A loop phenylalanine stands out on the target, an EfeO-type cupredoxin-like domain-containing protein. It belongs to a site that mixes prolines and a valine with several glutamates and a lysine. The binder is a helical minibinder of 63 residues.

Target sequence: MAARVTRRAALAAVLALAAGTAWSQSLATYAVVIKNGRIEPARLEVPAGVKIKLTIKNEGPGPAEFENLDLRVEKVLGPGASSFVVIHPLRPGSYKFFDEFHPEHSEMLIVAK

Starting binder sequence: QDYAEYDSMSLEQIWEALTELIEAHVRRNGPGALDEAAANSEAGRRFRRKLEYLKALYLRLQQ

Backbone model:
Amino acid sequence: MAARVTRRAALAAVLALAAGTAWSQSLATYAVVIKNGRIEPARLEVPAGVKIKLTIKNEGPGPAEFENLDLRVEKVLGPGASSFVVIHPLRPGSYKFFDEFHPEHSEMLIVAK
Amino acid sequence: QDYAEYDSMSLEQIWEALTELIEAHVRRNGPGALDEAAANSEAGRRFRRKLEYLKALYLRLQQ
Repeated sequence: MAARVTRRAALAAVLALAAGTAWSQSLATYAVVIKNGRIEPARLEVPAGVKIKLTIKNEGPGPAEFENLDLRVEKVLGPGASSFVVIHPLRPGSYKFFDEFHPEHSEMLIVAK
Repeated sequence: QDYAEYDSMSLEQIWEALTELIEAHVRRNGPGALDEAAANSEAGRRFRRKLEYLKALYLRLQQ
């Protein structure tokens, strides 16, 4: 097969792939770890007014539920599971999250600025 | 709801029941089963009701 079917076709394919990757939206992404009812980081500053993504790892030993009811976040994770939530744009302010399986010890504060 | 079945469980047994409930739900309904959109299904509502019951027991026994 002539690998030169054309350099133009190959170049167009490369440009199309690059353009395709330019279409991929990249959300500002923050890592959250839950371990035995404690959430790290305990305080996270994020930009207000834009969508963000939180990746969540439950290091166990038991189940976890990453929660803020006002924002409609109730992510349940089995032991050792990883997941994520996408949070709609936040107004400037402070937002309290917790692990509902350890509500007294699990507060995390997300500050949108 | 069969509350009597769970009322005699130890804290460790409730943890095991919660873990199995979560894992079985994902096994039956796929990896998206815990997403917010899935919560509105019949299977999602049944899962949430049992989860909330077991979670309430777990929190009570930790007191």

That phenylalanine is target F101, and binder L18, K55, Y58 and L59 all start against it. Every structure here is a model, and every outcome rests on computation rather than on measured affinity. Each step edits the template, the best binder so far, and is compared with it.

## Step 1: L59E and Q62L

Both edits fall in helix 3, where L59 rests on target F101 and Q62 grazes target F101 and H102. Computed binding goes down sharply, and the template stays. The variant has no reliable placement on the target. A carboxylate is probably a poor substitute for leucine beside an aromatic ring, though Q62L may share the blame.

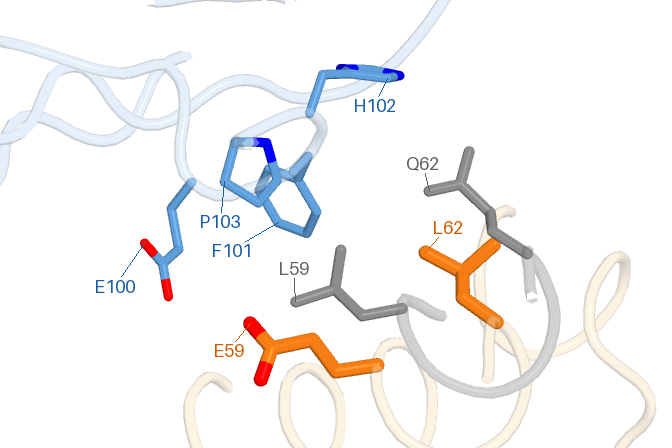
L59E and Q62L near target E100, F101, H102 and P103, with old side chains gray, new ones orange and target residues blue. Dashes in these pictures mark polar contacts in a single prediction; the description keeps to bonds found in a majority of the models.

## Step 2: L34E and Y58W

Binder L34, in a loop, lies against target V76, and Y58 in helix 3 against target F101. Computed binding is about level, and neither edit is kept. E34 only brushes target V76, as W58 does target F101 and H102. Binder D35 gains packing against target K75, while binder R48 loses its salt bridge to target E74. Gains and losses may cancel.

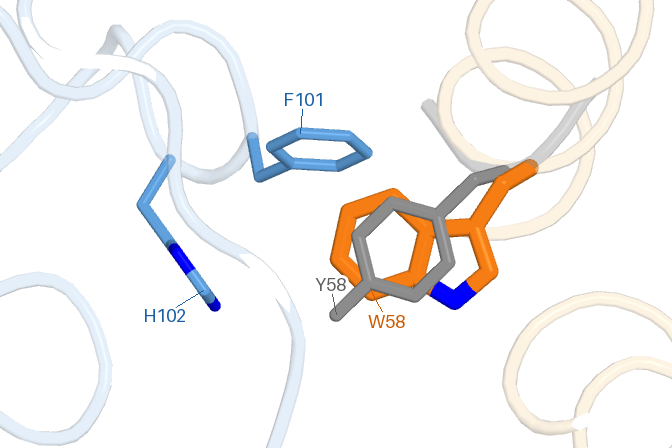
Y58W beside target F101 and H102.

## Step 3: K55A and Y58F

In helix 3, K55 forms salt bridges with target E65 and E100 and lies along target E100 and F101. Binder Y58 touches the same ring. The pair is expected to hurt badly and is dropped. No dependable complex emerges. Alanine removes most of a well-connected side chain while phenylalanine removes only a hydroxyl, making K55A the likelier, unproven cause.

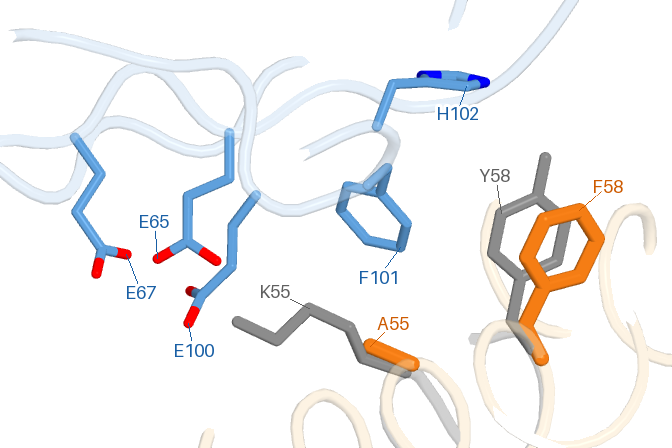
K55A and Y58F laid onto the template's pose, near target E65, E100 and F101.

## Step 4: L34I

The binder's loop leucine, in contact with target V76, becomes its isomer. Computed binding goes down, so leucine stays. The binder's position becomes uncertain. Since glutamate was tolerated here in step 2, the trouble may be isoleucine's branch next to the backbone, which could restrict the loop.

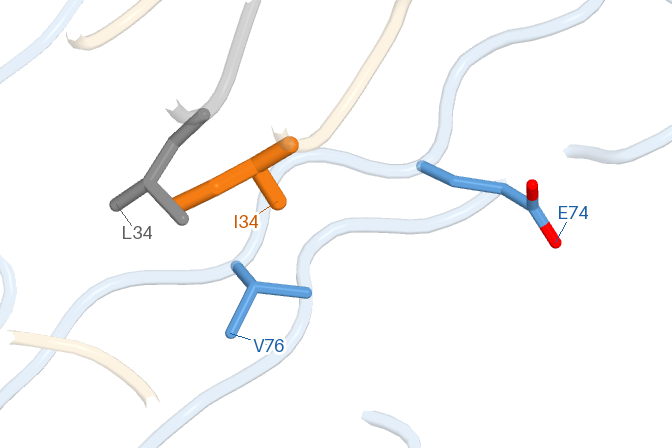
L34I beside target E74 and V76.

## Step 5: D35N and L59R

Binder loop residue D35 pairs with target K75, and binder L59 leans on target F101. These edits are expected to hurt and are set aside. The model cannot place the variant with confidence. Either neutralizing the aspartate or putting a long, charged side chain by the ring could be responsible.

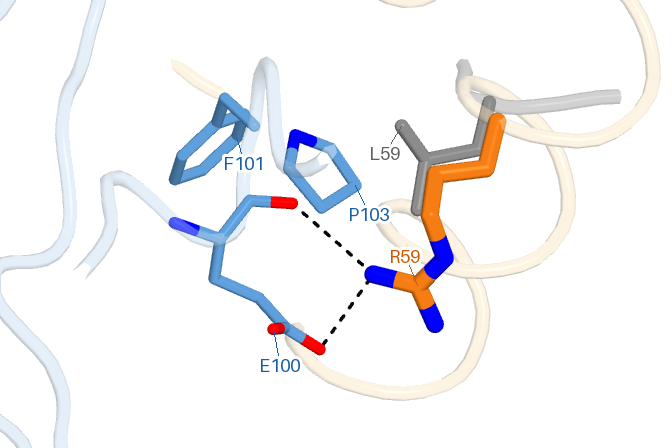
L59R near target E100, F101 and P103.

## Step 6: K55N

This time binder K55, with its contacts to target E65, E100 and F101, changes alone. Computed binding goes down, and the template keeps lysine. There is no trustworthy pose to inspect, but a short, polar asparagine plausibly lacks the nonpolar surface that lysine lays against target F101.

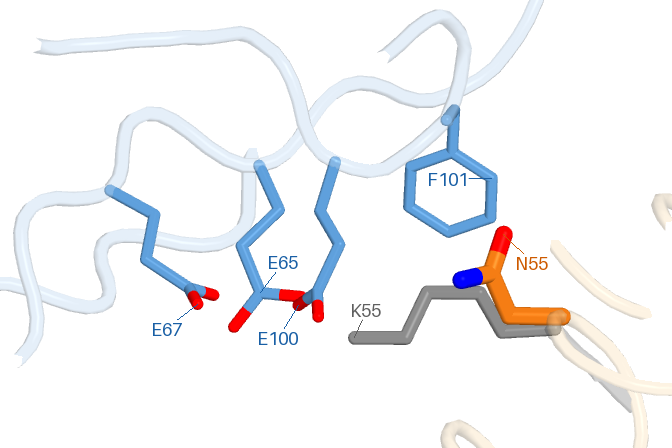
K55N laid onto the template's pose, with target E65, E67, E100 and F101.

## Step 7: R48Y and K55H

Two basic residues of helix 3 become aromatic. R48 bridges to target E65 and E74, and K55 to target E65 and E100. Computed binding goes down steeply, and both edits are discarded. No clear binding mode remains. The rings may fit poorly, and they also strip positive charge from a helix facing acidic residues.

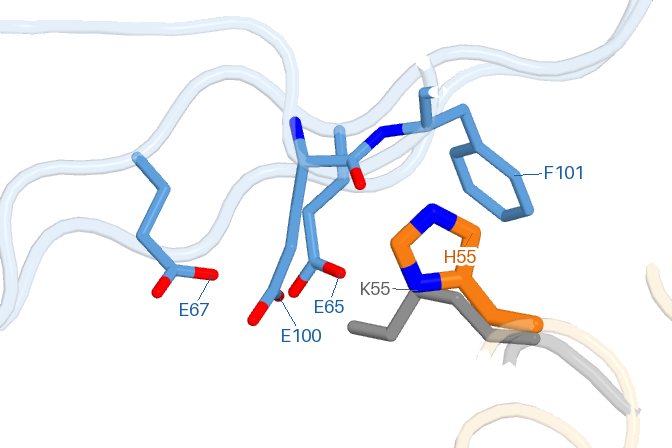
K55H overlaid on the template's pose, near target E65, E67, E100 and F101.

## Step 8: A37D and G44D

Neither A37 in helix 2 nor G44 in helix 3 touches the target consistently. The two aspartates are expected to hurt and are not kept. The pose becomes unreliable, and contacts do not explain why. Charges replacing such small residues might disturb the binder's own fold.

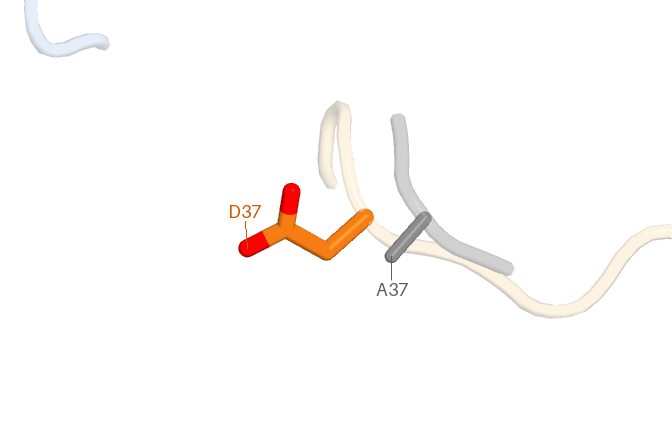
A37D laid onto the template's pose, with no target residue near enough to draw.

## Step 9: D35W and E36Y

Binder D35 makes a salt bridge with target K75, while E36, in helix 2, skims target R72. Computed binding goes down a long way, leaving the template as it is. The variant finds no convincing position. Two bulky rings may be hard to fit where the loop enters the helix, and the charge pairing is no longer possible.

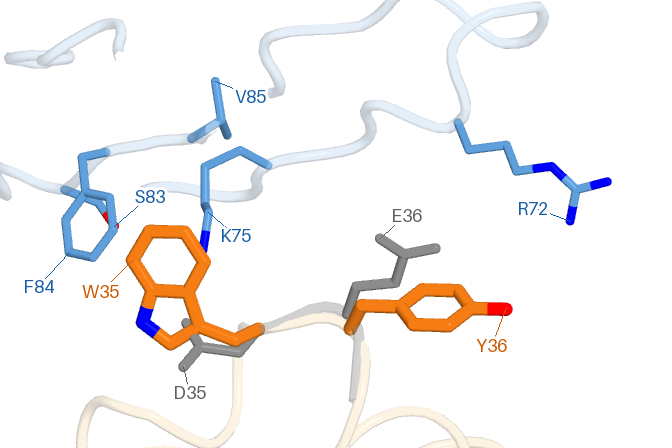
D35W and E36Y overlaid on the template's pose, near target R72, K75 and F84.

## Step 10: W15N and L18Y

In helix 1, W15 covers target P61, G62 and P63, and L18 touches target P63 and F101. Computed binding hardly moves, and the template stands. N15 hydrogen-bonds to the backbone of target P61 and meets target P79, while Y18 keeps leucine's partners. Binder Y58 gains target G62 and P63, but binder T19 loses target P79 and binder D35 its salt bridge. It looks like an even trade.

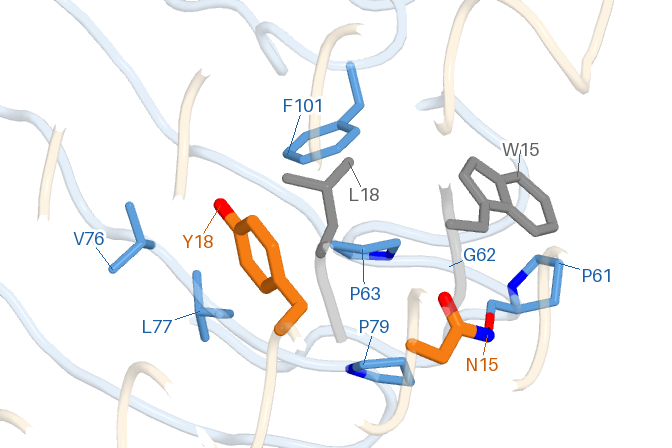
W15N and L18Y among target P61, G62, P63, P79 and F101.

## Step 11: V26E

V26, in helix 1, has no lasting contact with the target. Glutamate here is expected to help, and the variant becomes the template. E26 hydrogen-bonds to the backbone of target G78, probably adding an anchor that valine cannot offer. Binder I22 gains target P63 and binder P31 gains target S82. The apparent costs are that binder L18 leaves target P63, binder R48 loses its bridge to target E65, and binder E52 nears the like-charged target E74.

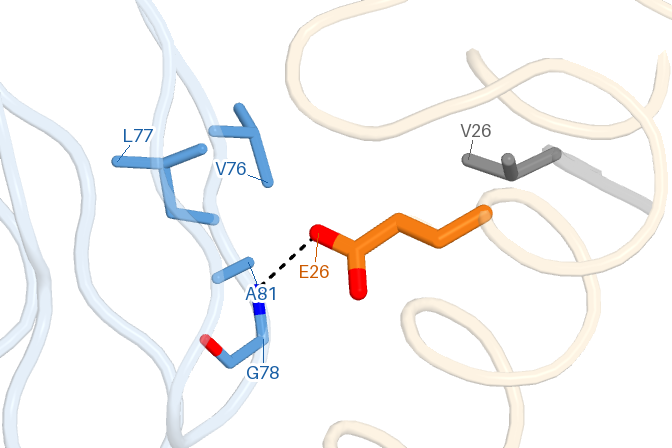
V26E beside target V76, L77, G78 and A81.

## Step 12: E23R and E26I

In helix 1, E23 rests on target P79, and E26 holds the backbone of target G78. Computed binding goes down heavily, and the pair is dropped. No firm pose is found. Isoleucine's side chain cannot make the hydrogen bond, a plausible cause, although this step alone cannot separate the edits.

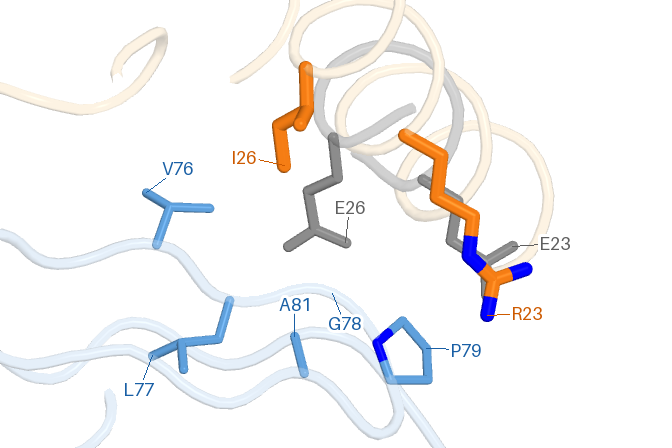
E23R and E26I near target L77, G78, P79 and A81.

## Step 13: L18Q and L51A

L18 in helix 1 sits against target F101, and L51 in helix 3 against target V76. Replacing both is expected to hurt greatly, so the leucines remain. The complex is no longer predicted reliably. One edit adds polarity and the other removes bulk, which together likely erode the hydrophobic centre of the interface.

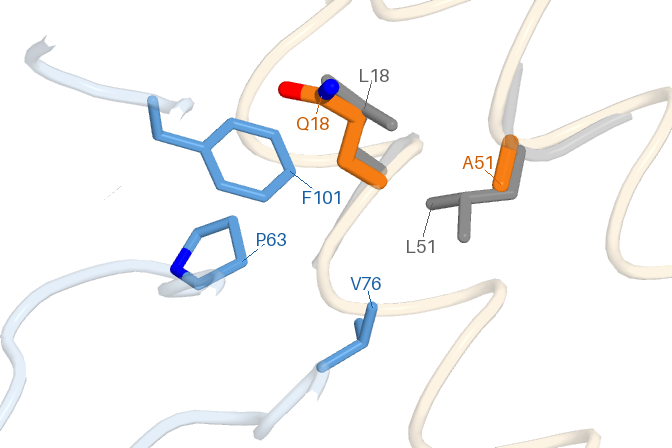
L18Q and L51A laid onto the template's pose, with target P63, V76 and F101.

## Step 14: E23R and L34D

Binder E23 touches target P79, and in this template binder L34 lies against target E74. Computed binding goes up, and both edits are carried forward. R23 stays on target P79, D34 forms a salt bridge with target K75, and binder I22 gains target L77. The new charge pair is a plausible reason, though neither edit is isolated. Arginine's acceptance here also points toward E26I as the problem in step 12.

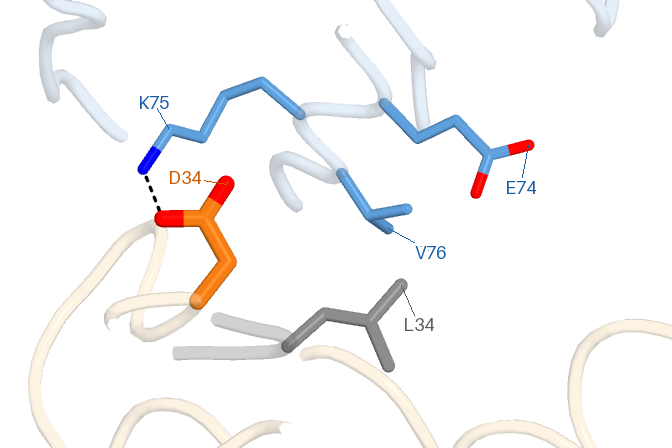
L34D beside target E74, K75 and V76.

## Step 15: W15E and L59V

Binder W15 lies over target G62 and P63, and binder L59 meets target F101. The pair is expected to help and joins the template. E15 keeps both contacts, and V59 touches target P103 as well as F101. Binder R23 trades packing on target P79 for a hydrogen bond to its backbone, binder L18 replaces I22 on target P63, and binder R48 bridges to target E74. Smaller side chains may let the helices settle better, but the credit cannot be divided.

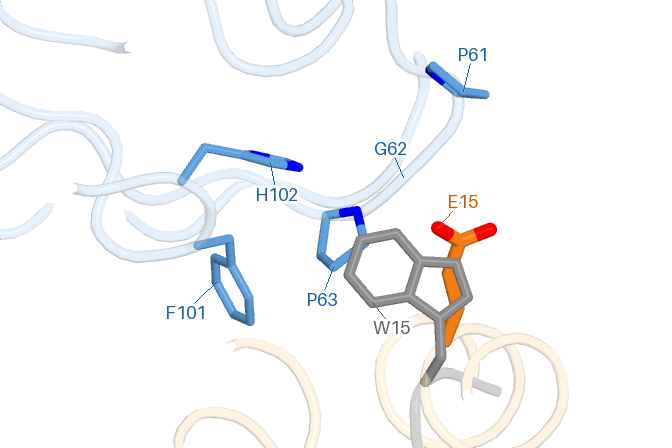
W15E near target P61, G62, P63 and F101.

## Step 16: V59M and Q63Y

Binder V59 contacts target F101 and P103, and the binder's terminal Q63 just reaches target E104. Computed binding goes down markedly, and neither edit is retained. M59 and Y63 keep those partners. Binder Q62 loses its hydrogen bond to target H102 and binder E15 leaves target G62, although binder F47 gains target V76 and binder K55 bridges to target E100. Added bulk may shift the helix end, but the contacts hardly explain so large a fall.

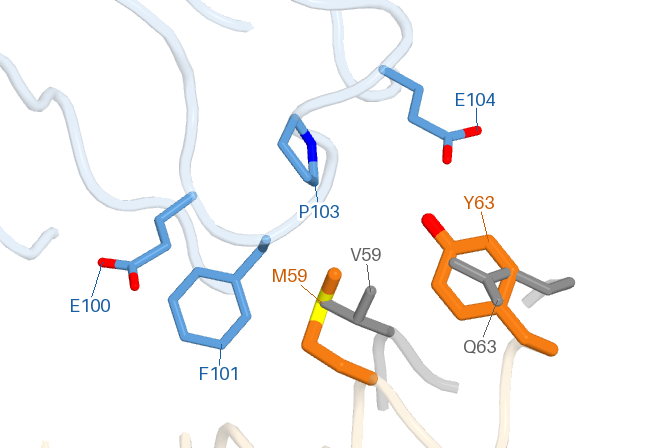
V59M and Q63Y beside target E100, F101, P103 and E104.

## Step 17: K55V

Binder K55 now pairs with target E65 and lies along target E100 and F101. Valine is expected to hurt severely and is rejected. It still touches target E100 and F101, but the salt bridge goes, as do the hydrogen bonds from binder R23 and Q62 to the backbones of target P79 and F101. The short side chain may maintain contact only by shifting the whole binder.

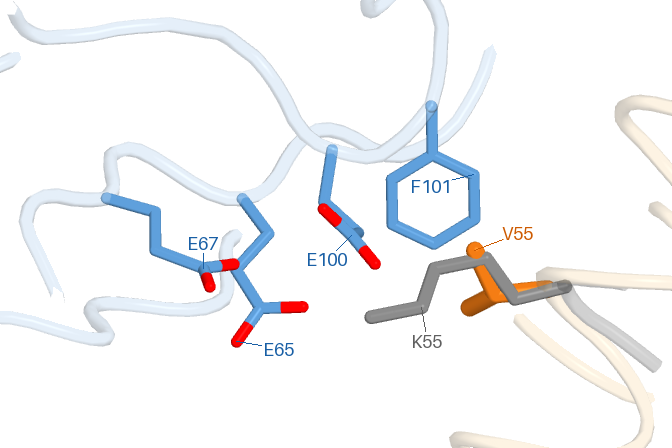
K55V with target E65, E67, E100 and F101.

## Step 18: E15T and Q62N

Binder E15 rests on target G62 and P63, while binder Q62 hydrogen-bonds to target H102 and the backbone of target F101. Computed binding is essentially unchanged, and the template stays. T15 only grazes its partners, and N62 makes faint contact with target H102. These contacts therefore seem dispensable.

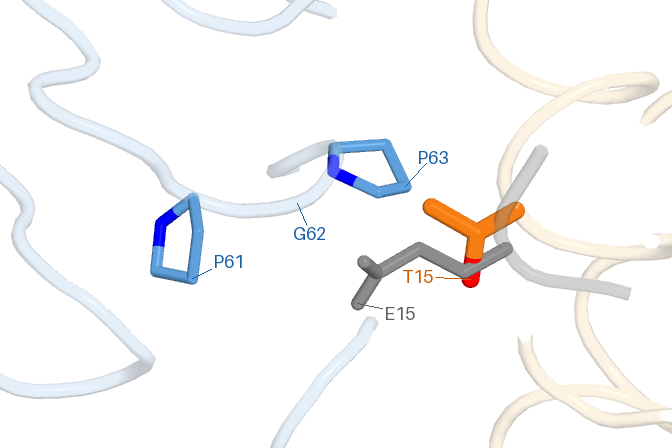
E15T beside target P61, G62 and P63.

## Step 19: K55I

Isoleucine replaces the binder lysine that bridges to target E65 and leans on target E100 and F101. Computed binding holds about steady, and the edit is not adopted. I55 keeps the packing without the salt bridge, and the hydrogen bonds lost with valine survive. Among other shifts, binder F47 gains target V76 and binder I22 replaces L18 on target P63. Isoleucine has one more carbon than valine, suggesting that enough nonpolar reach can make up for the missing charge.

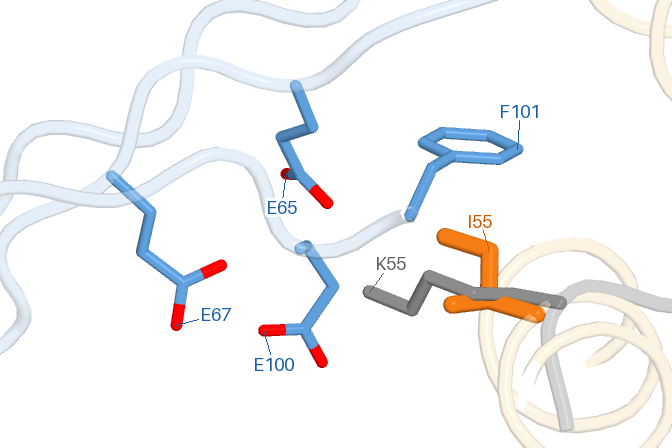
K55I with target E65, E67, E100 and F101.

## The final template and what the target wants

The best design comes from step 15 and carries W15E, E23R, V26E, L34D and L59V. Its predicted binding is far better than that of the start, and its interface is modelled with confidence.

Final binder sequence: QDYAEYDSMSLEQIEEALTELIRAHERRNGPGADDEAAANSEAGRRFRRKLEYLKALYVRLQQ

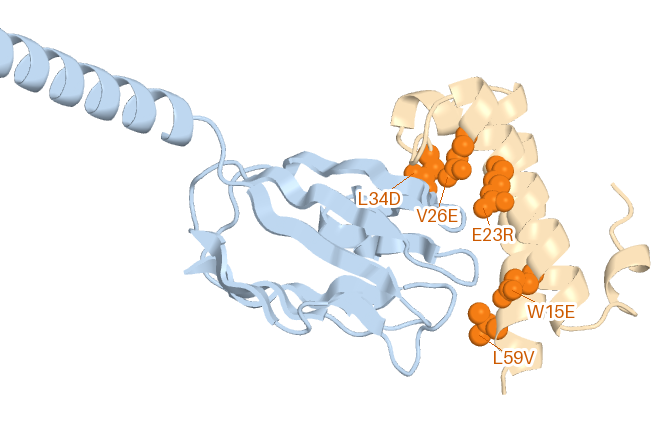
The whole final complex, with the target pale blue, the binder pale orange and side chains that differ from the start as orange spheres.

The predictions favor nonpolar cover for target F101 and V76. Binder L18, Y58, V59 and the stem of K55 surround the first, and binder I22 and L51 meet the second. Binder position 55 appears to need nonpolar reach: lysine and isoleucine serve about equally, while valine and asparagine fall short. Position 59 seems to suit a compact hydrophobic residue, though it was only ever edited alongside another.

Around this centre, the predictions favor hydrogen bonds to the target's backbone. Binder E26 reaches target G78 and is the only gain traced to a single edit, while binder R23 reaches target P79. Binder R48 supplies a positive partner for target E74. An acidic binder loop near target K75 also seems suitable, although the D34 salt bridge is not among the final contacts, where the backbone of binder G32 meets that lysine. Binder positions 15 and 62 are more forgiving.

The predictions argue against shortening binder K55 or placing isoleucine at binder position 34. With less certainty, because the edits came in pairs, they also disfavor giving up the binder's E26 or its leucines at 18 and 51, charge at 59, extra bulk at 59 and 63, aromatic rings at 35 and 36, and aspartates at 37 and 44.